# Mutations in a nanobody designed against the Lj965 prophage protein

The target was the Lj965 prophage protein from Methanosarcinaceae: MSTLTNEEAKNYCRMEKKYLGNNMFYMPGEVHIPLHSVDRECEFILTVRINRVELTKASFQNRVRKSVVLLRIDLGGRMHRNPNHEDVPCPHIHIYKDGYDARWAYPLPSEFSDPSDAFKTLQEFMDYCNITLKPPIQKGLELY

The starting nanobody, numbered sequentially along its chain, was: EVQLVESGGGLVQAGGSLRLSCVASGIDISSDEMAWYRQPPGNERDWVATIYGGRAYYADSVKGRFTVSRDNAKNTLYLQMNSLEPEDTATYYCWDAFEFIWGQGTLVTVSS

Modelled complex:
């Protein structure tokens, strides 16, 4: 299932990523946004999900090879049980580990300054993933 | 333990329909983010559809043709596939996004 070594996953996480399309994206909802490395040889998917009823409930993830989750943040959701049977409260970050996919979760790093603000957290997540040319993601019409 | 089992795959002519099922055990999926992925022969596993928060989301290639739904009483996720095309040929996988658990897949072959 998983095909990345830990070193490959680390390299993908650090790699500079750019949105090279021309679409506008709207939240709340769920979108899957293709990204490219600077040399365009690697492709990534940024998935952005913000719950339409509970706007503080969200998840953001970055994938390589279409389905391999490198990093994922969960906001406003359930605790996660790690493979060592310890519980990690939400919010948390999942990080890819060879042999485990992204089943290991950790407390959010200090780069995430206000997990109650899903849009601010999304911007910080894109920075954390080294997305330097960000897709334009805007709030939906119902939210003033 | 949590287990996802897909079924309903098979051979179908272009323009036809199939309904895939994913039966979950060891977890109640009624409020989970659940997804369908597909892996065409010789290719990577690619996103098809997600159901979460009472809403469904689809890849552009399947919008209007595929419908994801669930039956809470049976703890089962469905993928209704209509107007099938040869390009829909793939092994289809169910995925629980909270548990990071995949099913074993069910093969769909669409003949021209």
């Amino acid at each position: 299932m998983s095909t990345l070594t830990n070193e490959e996953a680390k390299n993908y996480c650090r790699m500079e990523k750019k949105y090279l399309g021309n679409n506008m994206f709207y939240m709340p909802g769920e979108v899957h946004i293709p990204l490219h490395s600077v040399d365009r040889e690697c492709e990534f998917i940024l998935t952005v999900r913000i719950n339409r009823v509970e706007l503080t409930k969200a998840s953001f993830q970055n994938r390589v090879r279409k389905s391999v989750v490198l990093l994922r943040i969960d906001l406003g959701g359930r605790m996660h049980r790690n493979p060592n049977h310890e519980d990690v409260p939400c919010p948390h970050i999942h990080i890819y580990k060879d042999g485990y996919d992204a089943r290991w979760a950790y407390p959010l790093p200090s780069e995430f300054s206000d997990p109650s603000d899903a849009f601010k957290t999304l911007q910080e997540f894109m920075d954390y993933c080294n997305i330097t040319l960000k897709p334009p993601i805007q709030k939906g019409l119902e939210l003033y | 333990e949590v287990q996802l089992v897909e079924s309903g795959g098979g051979l179908v002519q272009a323009g036809g329909s199939l309904r895939l099922s994913c039966v979950a055990s060891g977890i109640d999926i009624s409020s989970d983010e659940m997804a369908w992925y597909r892996q065409p022969p010789g290719n990577e596993r690619d996103w098809v559809a997600t159901i979460y928060g009472g809403r469904a989301y689809y890849a552009d290639s399947v919008k209007g043709r595929f419908t994801v739904s669930r039956d809470n009483a049976k703890n089962t996720l469905y993928l209704q596939m209509n107007s099938l095309e040869p390009e829909d040929t793939a092994t289809y996988y169910c995925w629980d996004a909270f548990e990071f658990i995949w099913g074993q897949g069910t093969l769909v072959t669409v003949s021209s």

All structures and effects on binding were inferred from computational predictions, not measured.

## F100Y

The binder's F100, in CDR3, packed against target residues V69, R72, H94, A102 and R103. Were it to become tyrosine, the predicted result would be a loss of binding, so the starting design remained the current lead.

Y100 hydrogen-bonded to the target's R72 but left V69, while the binder's T50 lost target E30 and its Y57 lost target G29. Accommodating the hydroxyl may have shifted the whole binder.

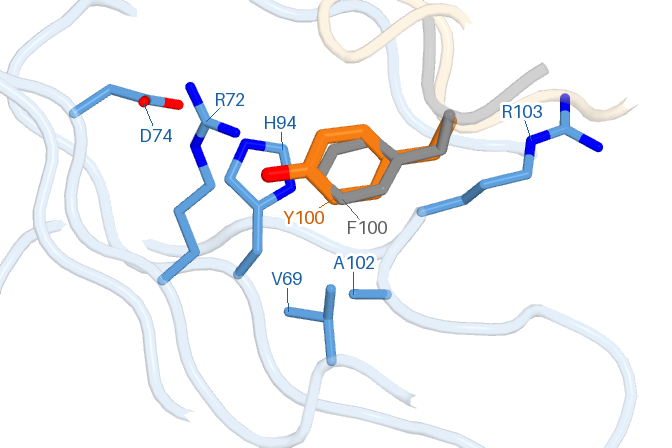
F100Y is shown with the old side chain in gray, the new one in orange, and target residues including V69, R72 and H94 in blue. Here and below, any dashes link polar atoms that lie close in one sampled model; some don't hold up in repeat predictions, and the text doesn't count them.

## E33Y/Y57F

The binder's E33, in CDR1, formed salt bridges with target R49 and R72, despite lying near the like-charged target E30. Its Y57, in CDR2, rested on target G29 and E30. E33Y/Y57F probably left the binder holding the target far less tightly, and was dropped.

No reliable binding pose emerged. Losing the salt bridges was a plausible cause, but the two mutations could not be separated.

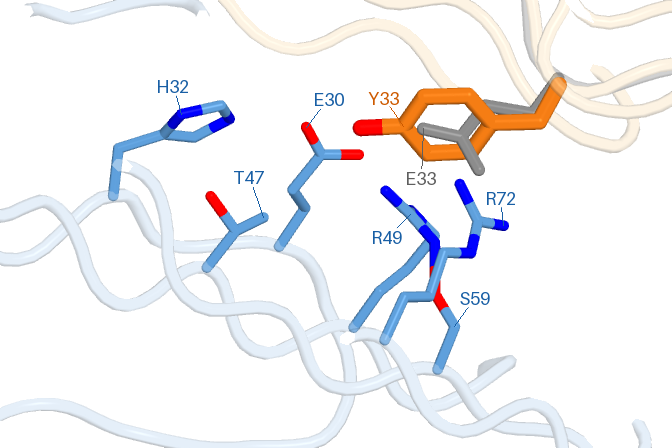
E33Y is overlaid on the earlier pose beside target E30, R49 and R72.

## F100V

This mutant put a small, branched side chain in place of the binder's ring that lay between target V69, H94 and R103. With valine there, affinity was expected to fall steeply, and F100 was kept.

The model could not place the mutant with confidence. Valine is hydrophobic but presumably too short to span the site.

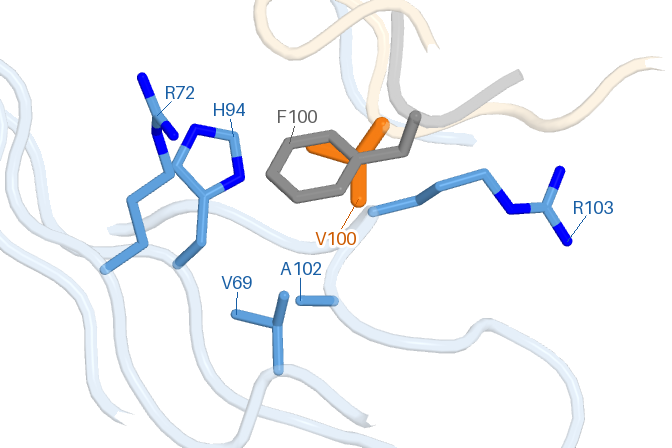
F100V is shown with target V69, R72, H94, A102 and R103.

## A97I/F100H

In the binder's CDR3, A97 made a backbone hydrogen bond to target R72, which F100 also touched. When A97I/F100H was examined, predicted binding was greatly diminished, and the current lead stood.

The complex had no dependable geometry. Isoleucine may have crowded the backbone contact, or the smaller, more polar histidine may have replaced phenylalanine poorly.

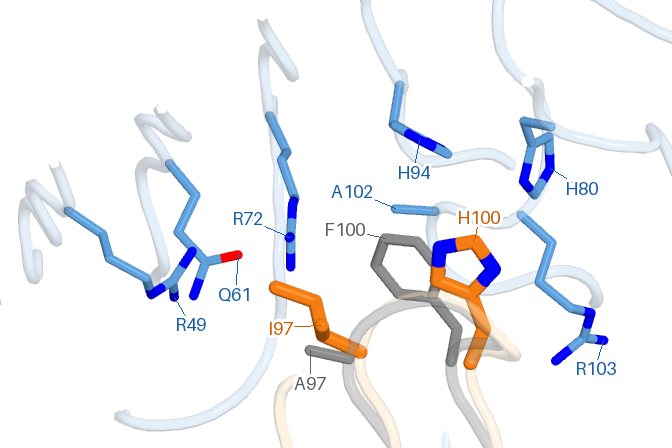
A97I/F100H is overlaid on the earlier pose near target R72, H94 and R103.

## F100N

Here a small amide replaced the binder's F100, which had covered target V69 and A102 along with the neighboring arginines. According to the model, F100N likely weakened binding severely, and it was discarded.

No convincing pose was found. Together with valine and tyrosine, asparagine suggested that the site favored a large ring without a polar tip.

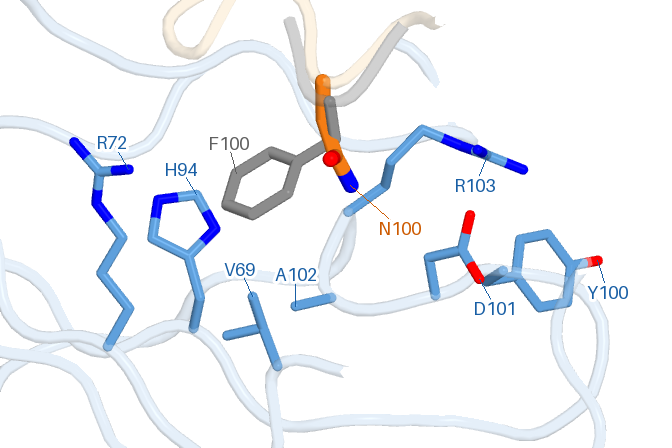
F100N is overlaid on the earlier pose among target V69, R72, H94 and R103.

## F98Y/F100Y

The binder's F98 lay against target R78, and its F100 against the patch around target H94. This mutant added a hydroxyl to each CDR3 ring. Against the current lead, it likely lost on binding and was not retained.

Y98 still touched target R78, but Y100 no longer packed on target R72, and the backbone bond from the binder's A97 to that arginine disappeared. Since F100Y alone had also been unfavorable, F98Y could not be blamed.

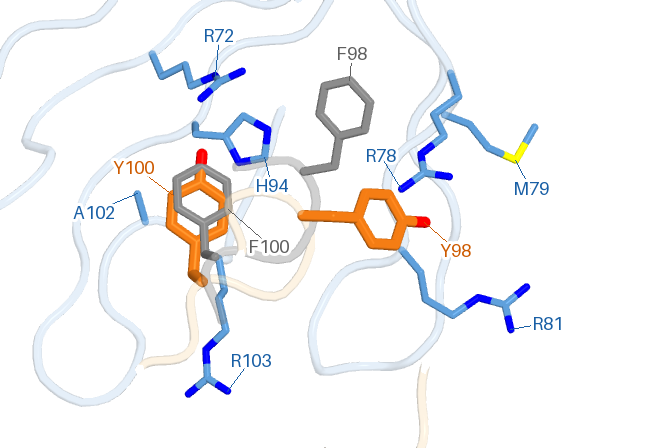
F98Y/F100Y is shown with target R72, R78, H94 and R103.

## E33G

E33G removed the binder side chain that paired with target R49 and R72. Were the binder to adopt it, the computed result would be a large loss of binding, so the glutamate stayed.

The mutant's placement was uncertain. Escaping any repulsion from target E30 apparently did not make up for losing the salt bridges, and glycine may also have loosened the loop.

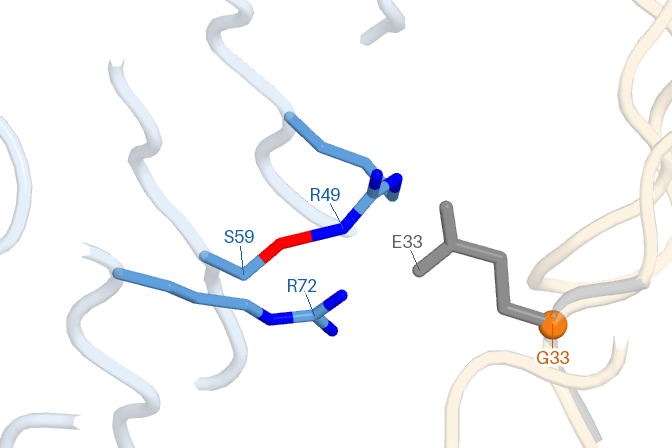
E33G is overlaid on the earlier pose with target R49, S59 and R72.

## D32I/Y52F

The binder's D32, in CDR1, formed a salt bridge with target R78, and its Y52, in CDR2, packed on target R49. D32I/Y52F probably left the binder gripping the target more tightly, and it became the current lead.

I32 only grazed target R78, while F52 stayed against target R49. The salt bridge at binder position 32 thus seemed dispensable. The contacts did not explain the gain, and neither mutation could be credited alone.

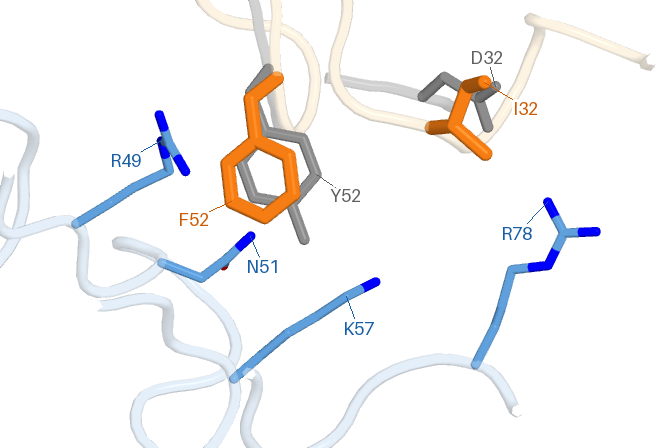
D32I/Y52F is shown with target R49, N51, K57 and R78.

## E33W/F52K

In the new lead, the binder's E33 and F52 both packed on target R49, and E33 kept its salt bridges to target R49 and R72. With E33W/F52K, affinity was predicted to drop sharply, and the pair was rejected.

No trustworthy complex was obtained. Tryptophan removed a negative charge and lysine added a positive one beside an arginine, so either could have been responsible.

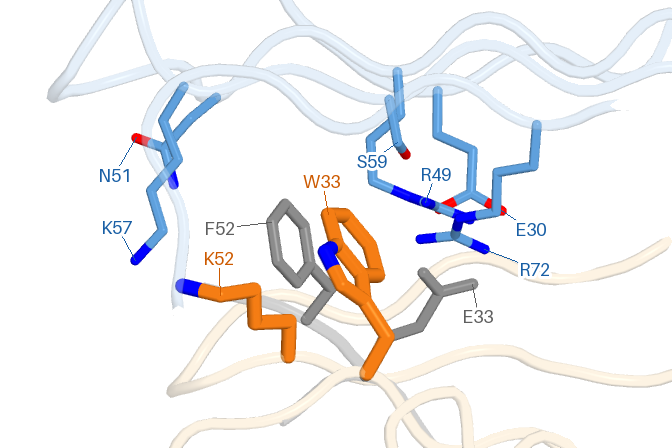
E33W/F52K is overlaid on the earlier pose near target R49, K57 and R72.

## I32D/E33N

The binder's I32 had only marginal contact with target R78, whereas its E33 engaged target R49 and R72. I32D/E33N moved the negative charge back by one residue. Modelled binding was much diminished, and the current lead was unchanged.

The pose was unresolved. Aspartate at position 32 had been tolerated in the starting design, which cast suspicion on E33N and suggested that a neighboring acid could not stand in for E33.

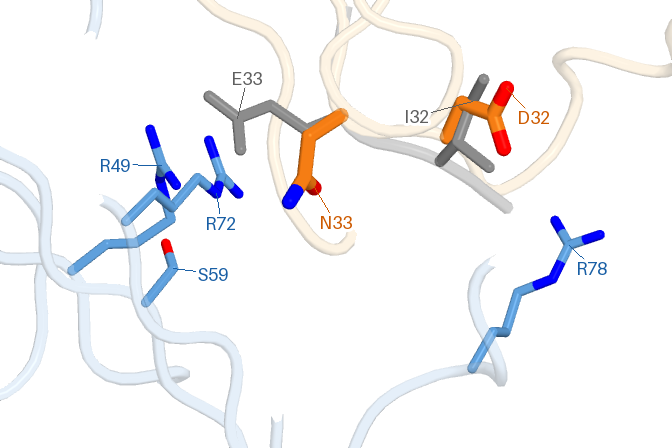
I32D/E33N is overlaid on the earlier pose with target R49, R72 and R78.

## E33L

The binder's E33 offered both packing and charge to target R49, and E33L substituted a hydrocarbon of similar size. The model indicated that this likely cut binding heavily, and it was set aside.

The mutant did not dock reliably. Nonpolar bulk alone seemed insufficient between target R49 and R72.

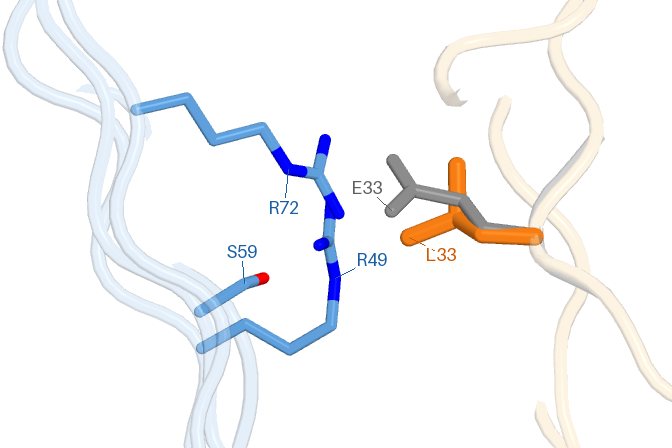
E33L is overlaid on the earlier pose beside target R49, S59 and R72.

## F52I

F52I exchanged the binder's ring on target R49 for a branched aliphatic group. Against the current lead, it likely lost on binding by a wide margin, so F52 remained.

The prediction gave no firm pose. Tyrosine and phenylalanine had both supported a complex, suggesting that the arginine favored a flat aromatic face, which can offer stacking and cation–π attraction.

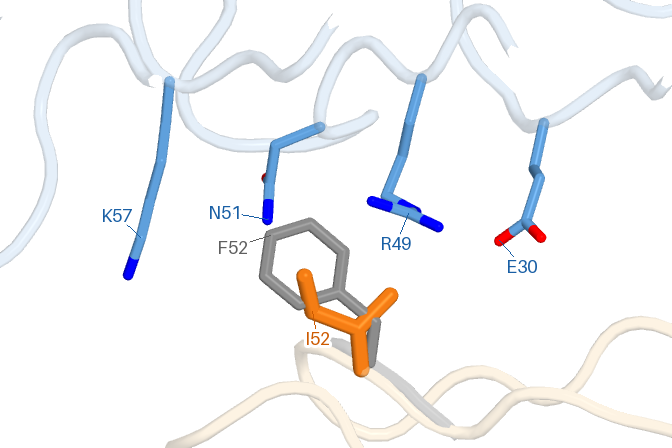
F52I is overlaid on the earlier pose with target R49, N51 and K57.

## F98H

The binder's F98 packed on R78 in a target loop. Were it replaced by histidine, the expected result would be an improvement in binding. F98H joined D32I/Y52F in the current lead.

H98 gave up that packing and made a backbone hydrogen bond to target H80. The smaller, more polar ring may have let CDR3 settle differently against the target.

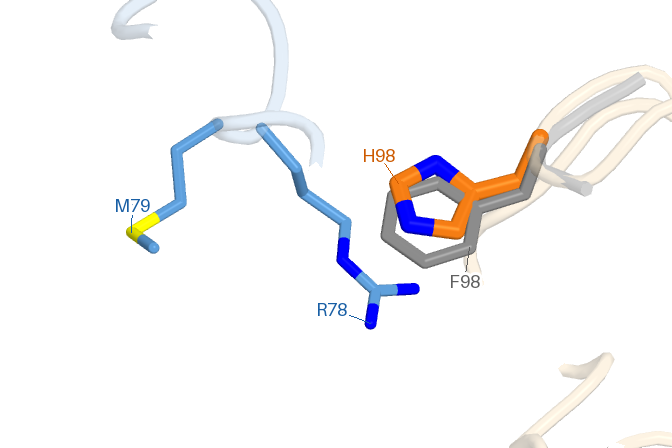
F98H is shown beside target R78 and M79.

## G53F

The binder's G53, in CDR2, had no consistent contact with the target. G53F probably left the binder attached less tightly, and was not carried forward.

F53 reached target K57, so the added contact did not account for the outcome. Glycine permits backbone angles that other residues resist, and replacing it may have strained the loop beside the binder's F52.

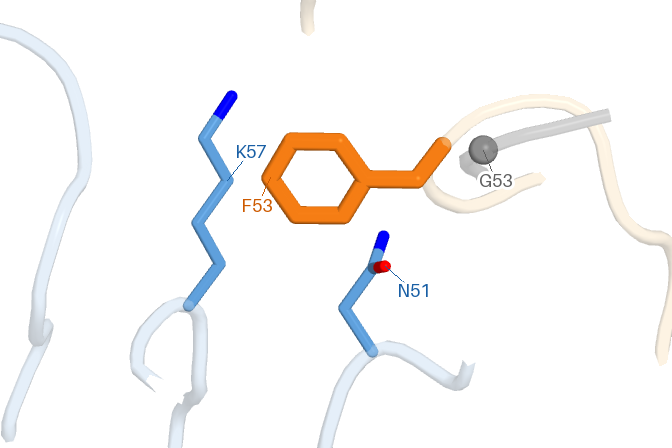
G53F is shown with target N51 and K57.

## E33Q

E33Q kept nearly the shape of the binder's glutamate, which bridged to target R49 and R72, but removed its charge. With glutamine in place, affinity was predicted to fall a long way, and E33 was retained.

No confident arrangement was found. Because glutamine preserves length and can still form hydrogen bonds, this was the clearest sign that the negative charge itself mattered.

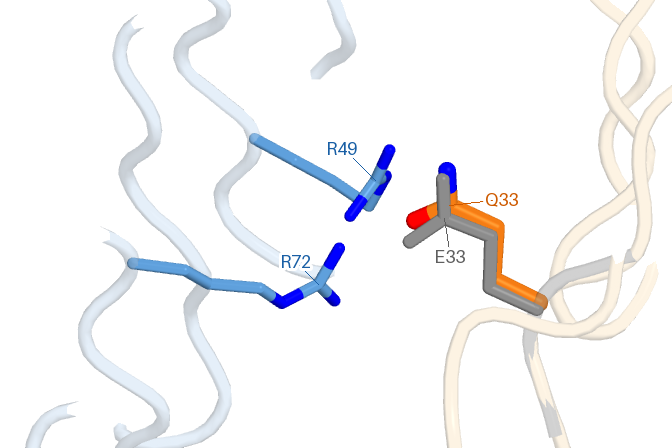
E33Q is overlaid on the earlier pose beside target R49 and R72.

## E99Y

The binder's E99, in CDR3, only brushed target R81 and R103. When tyrosine was examined there, computed binding was drastically diminished, and the current lead held.

The model settled on no reliable pose. Such light contacts did little to explain the loss, although an acid can attract nearby arginines without touching them, and a bulky ring might have disturbed the loop.

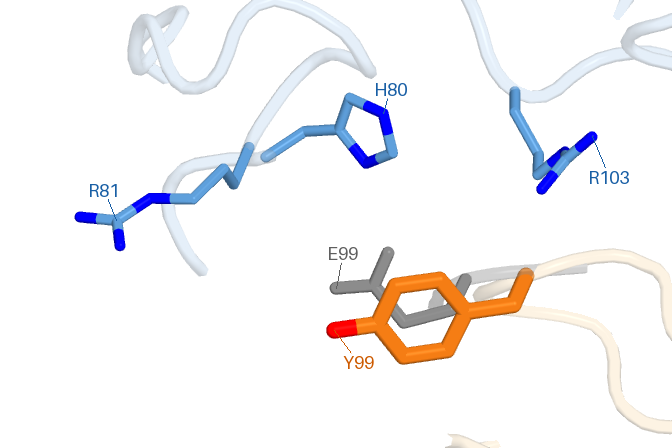
E99Y is shown with target H80, R81 and R103.

## E99D

E99D shortened the same binder side chain, at the fringe of target R81 and R103, while preserving its charge. By the model's account, it likely enhanced binding, and it entered the current lead.

D99 barely reached target R103, and the larger changes lay elsewhere. The binder's F52 gained packing on target I50 and N51, and its W95 on target V69. Meanwhile its E33 lost the salt bridge to target R72, and its H98 lost the bond to target H80. The shorter acid may have allowed a small reseating that traded polar contacts for packing.

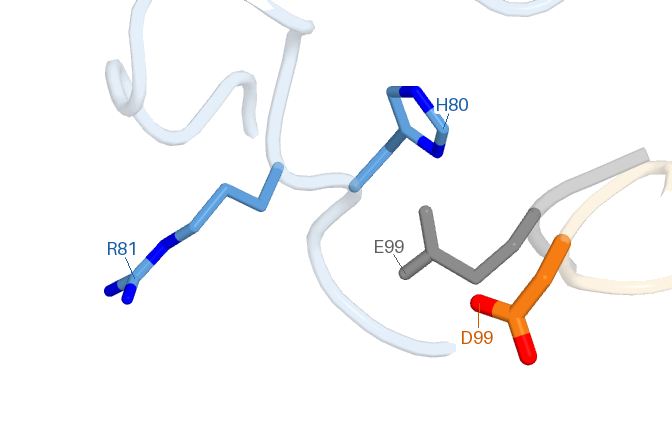
E99D is shown with target H80 and R81.

## The final design

The best design carried D32I/Y52F/F98H/E99D. It had a confidently modelled interface and was predicted to bind far better than the starting nanobody.

Its sequence was: EVQLVESGGGLVQAGGSLRLSCVASGIDISSIEMAWYRQPPGNERDWVATIFGGRAYYADSVKGRFTVSRDNAKNTLYLQMNSLEPEDTATYYCWDAHDFIWGQGTLVTVSS

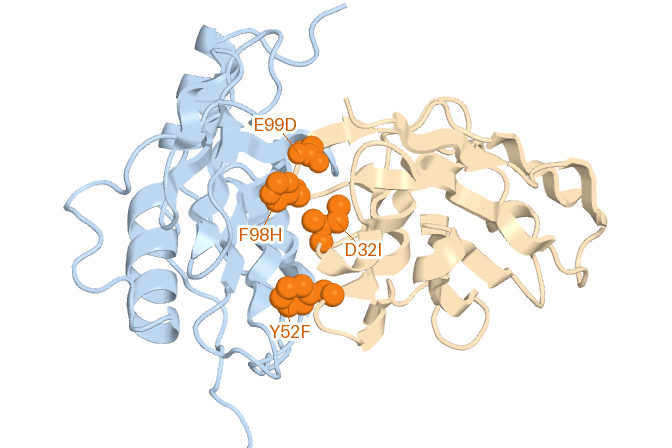
The final complex is shown with the target in pale blue, the binder in pale orange, and the side chains that differ from the start as orange spheres.

## What the target favored

The predictions favored an arginine-rich target surface being met by well-placed acids and aromatic rings. Binder position 33 called for glutamate, whose salt bridge to target R49 persisted in the final design. Position 52 called for an aromatic ring on the same arginine. Position 100 favored phenylalanine against target V69, R72, H94, A102 and R103, where even an added hydroxyl was unfavorable.

Around these anchors, the models preferred histidine to phenylalanine at binder position 98, a short acid at 99 and glycine at 53, while position 32 tolerated isoleucine. The binder's Y37, E44, D46 and W47 gave framework contacts, and its T50 and Y57 met target E30, but none was tested individually.

The predictions argued against neutralizing the binder's E33, replacing its rings at 52 or 100 with smaller side chains, and introducing bulky rings at 53 or 99.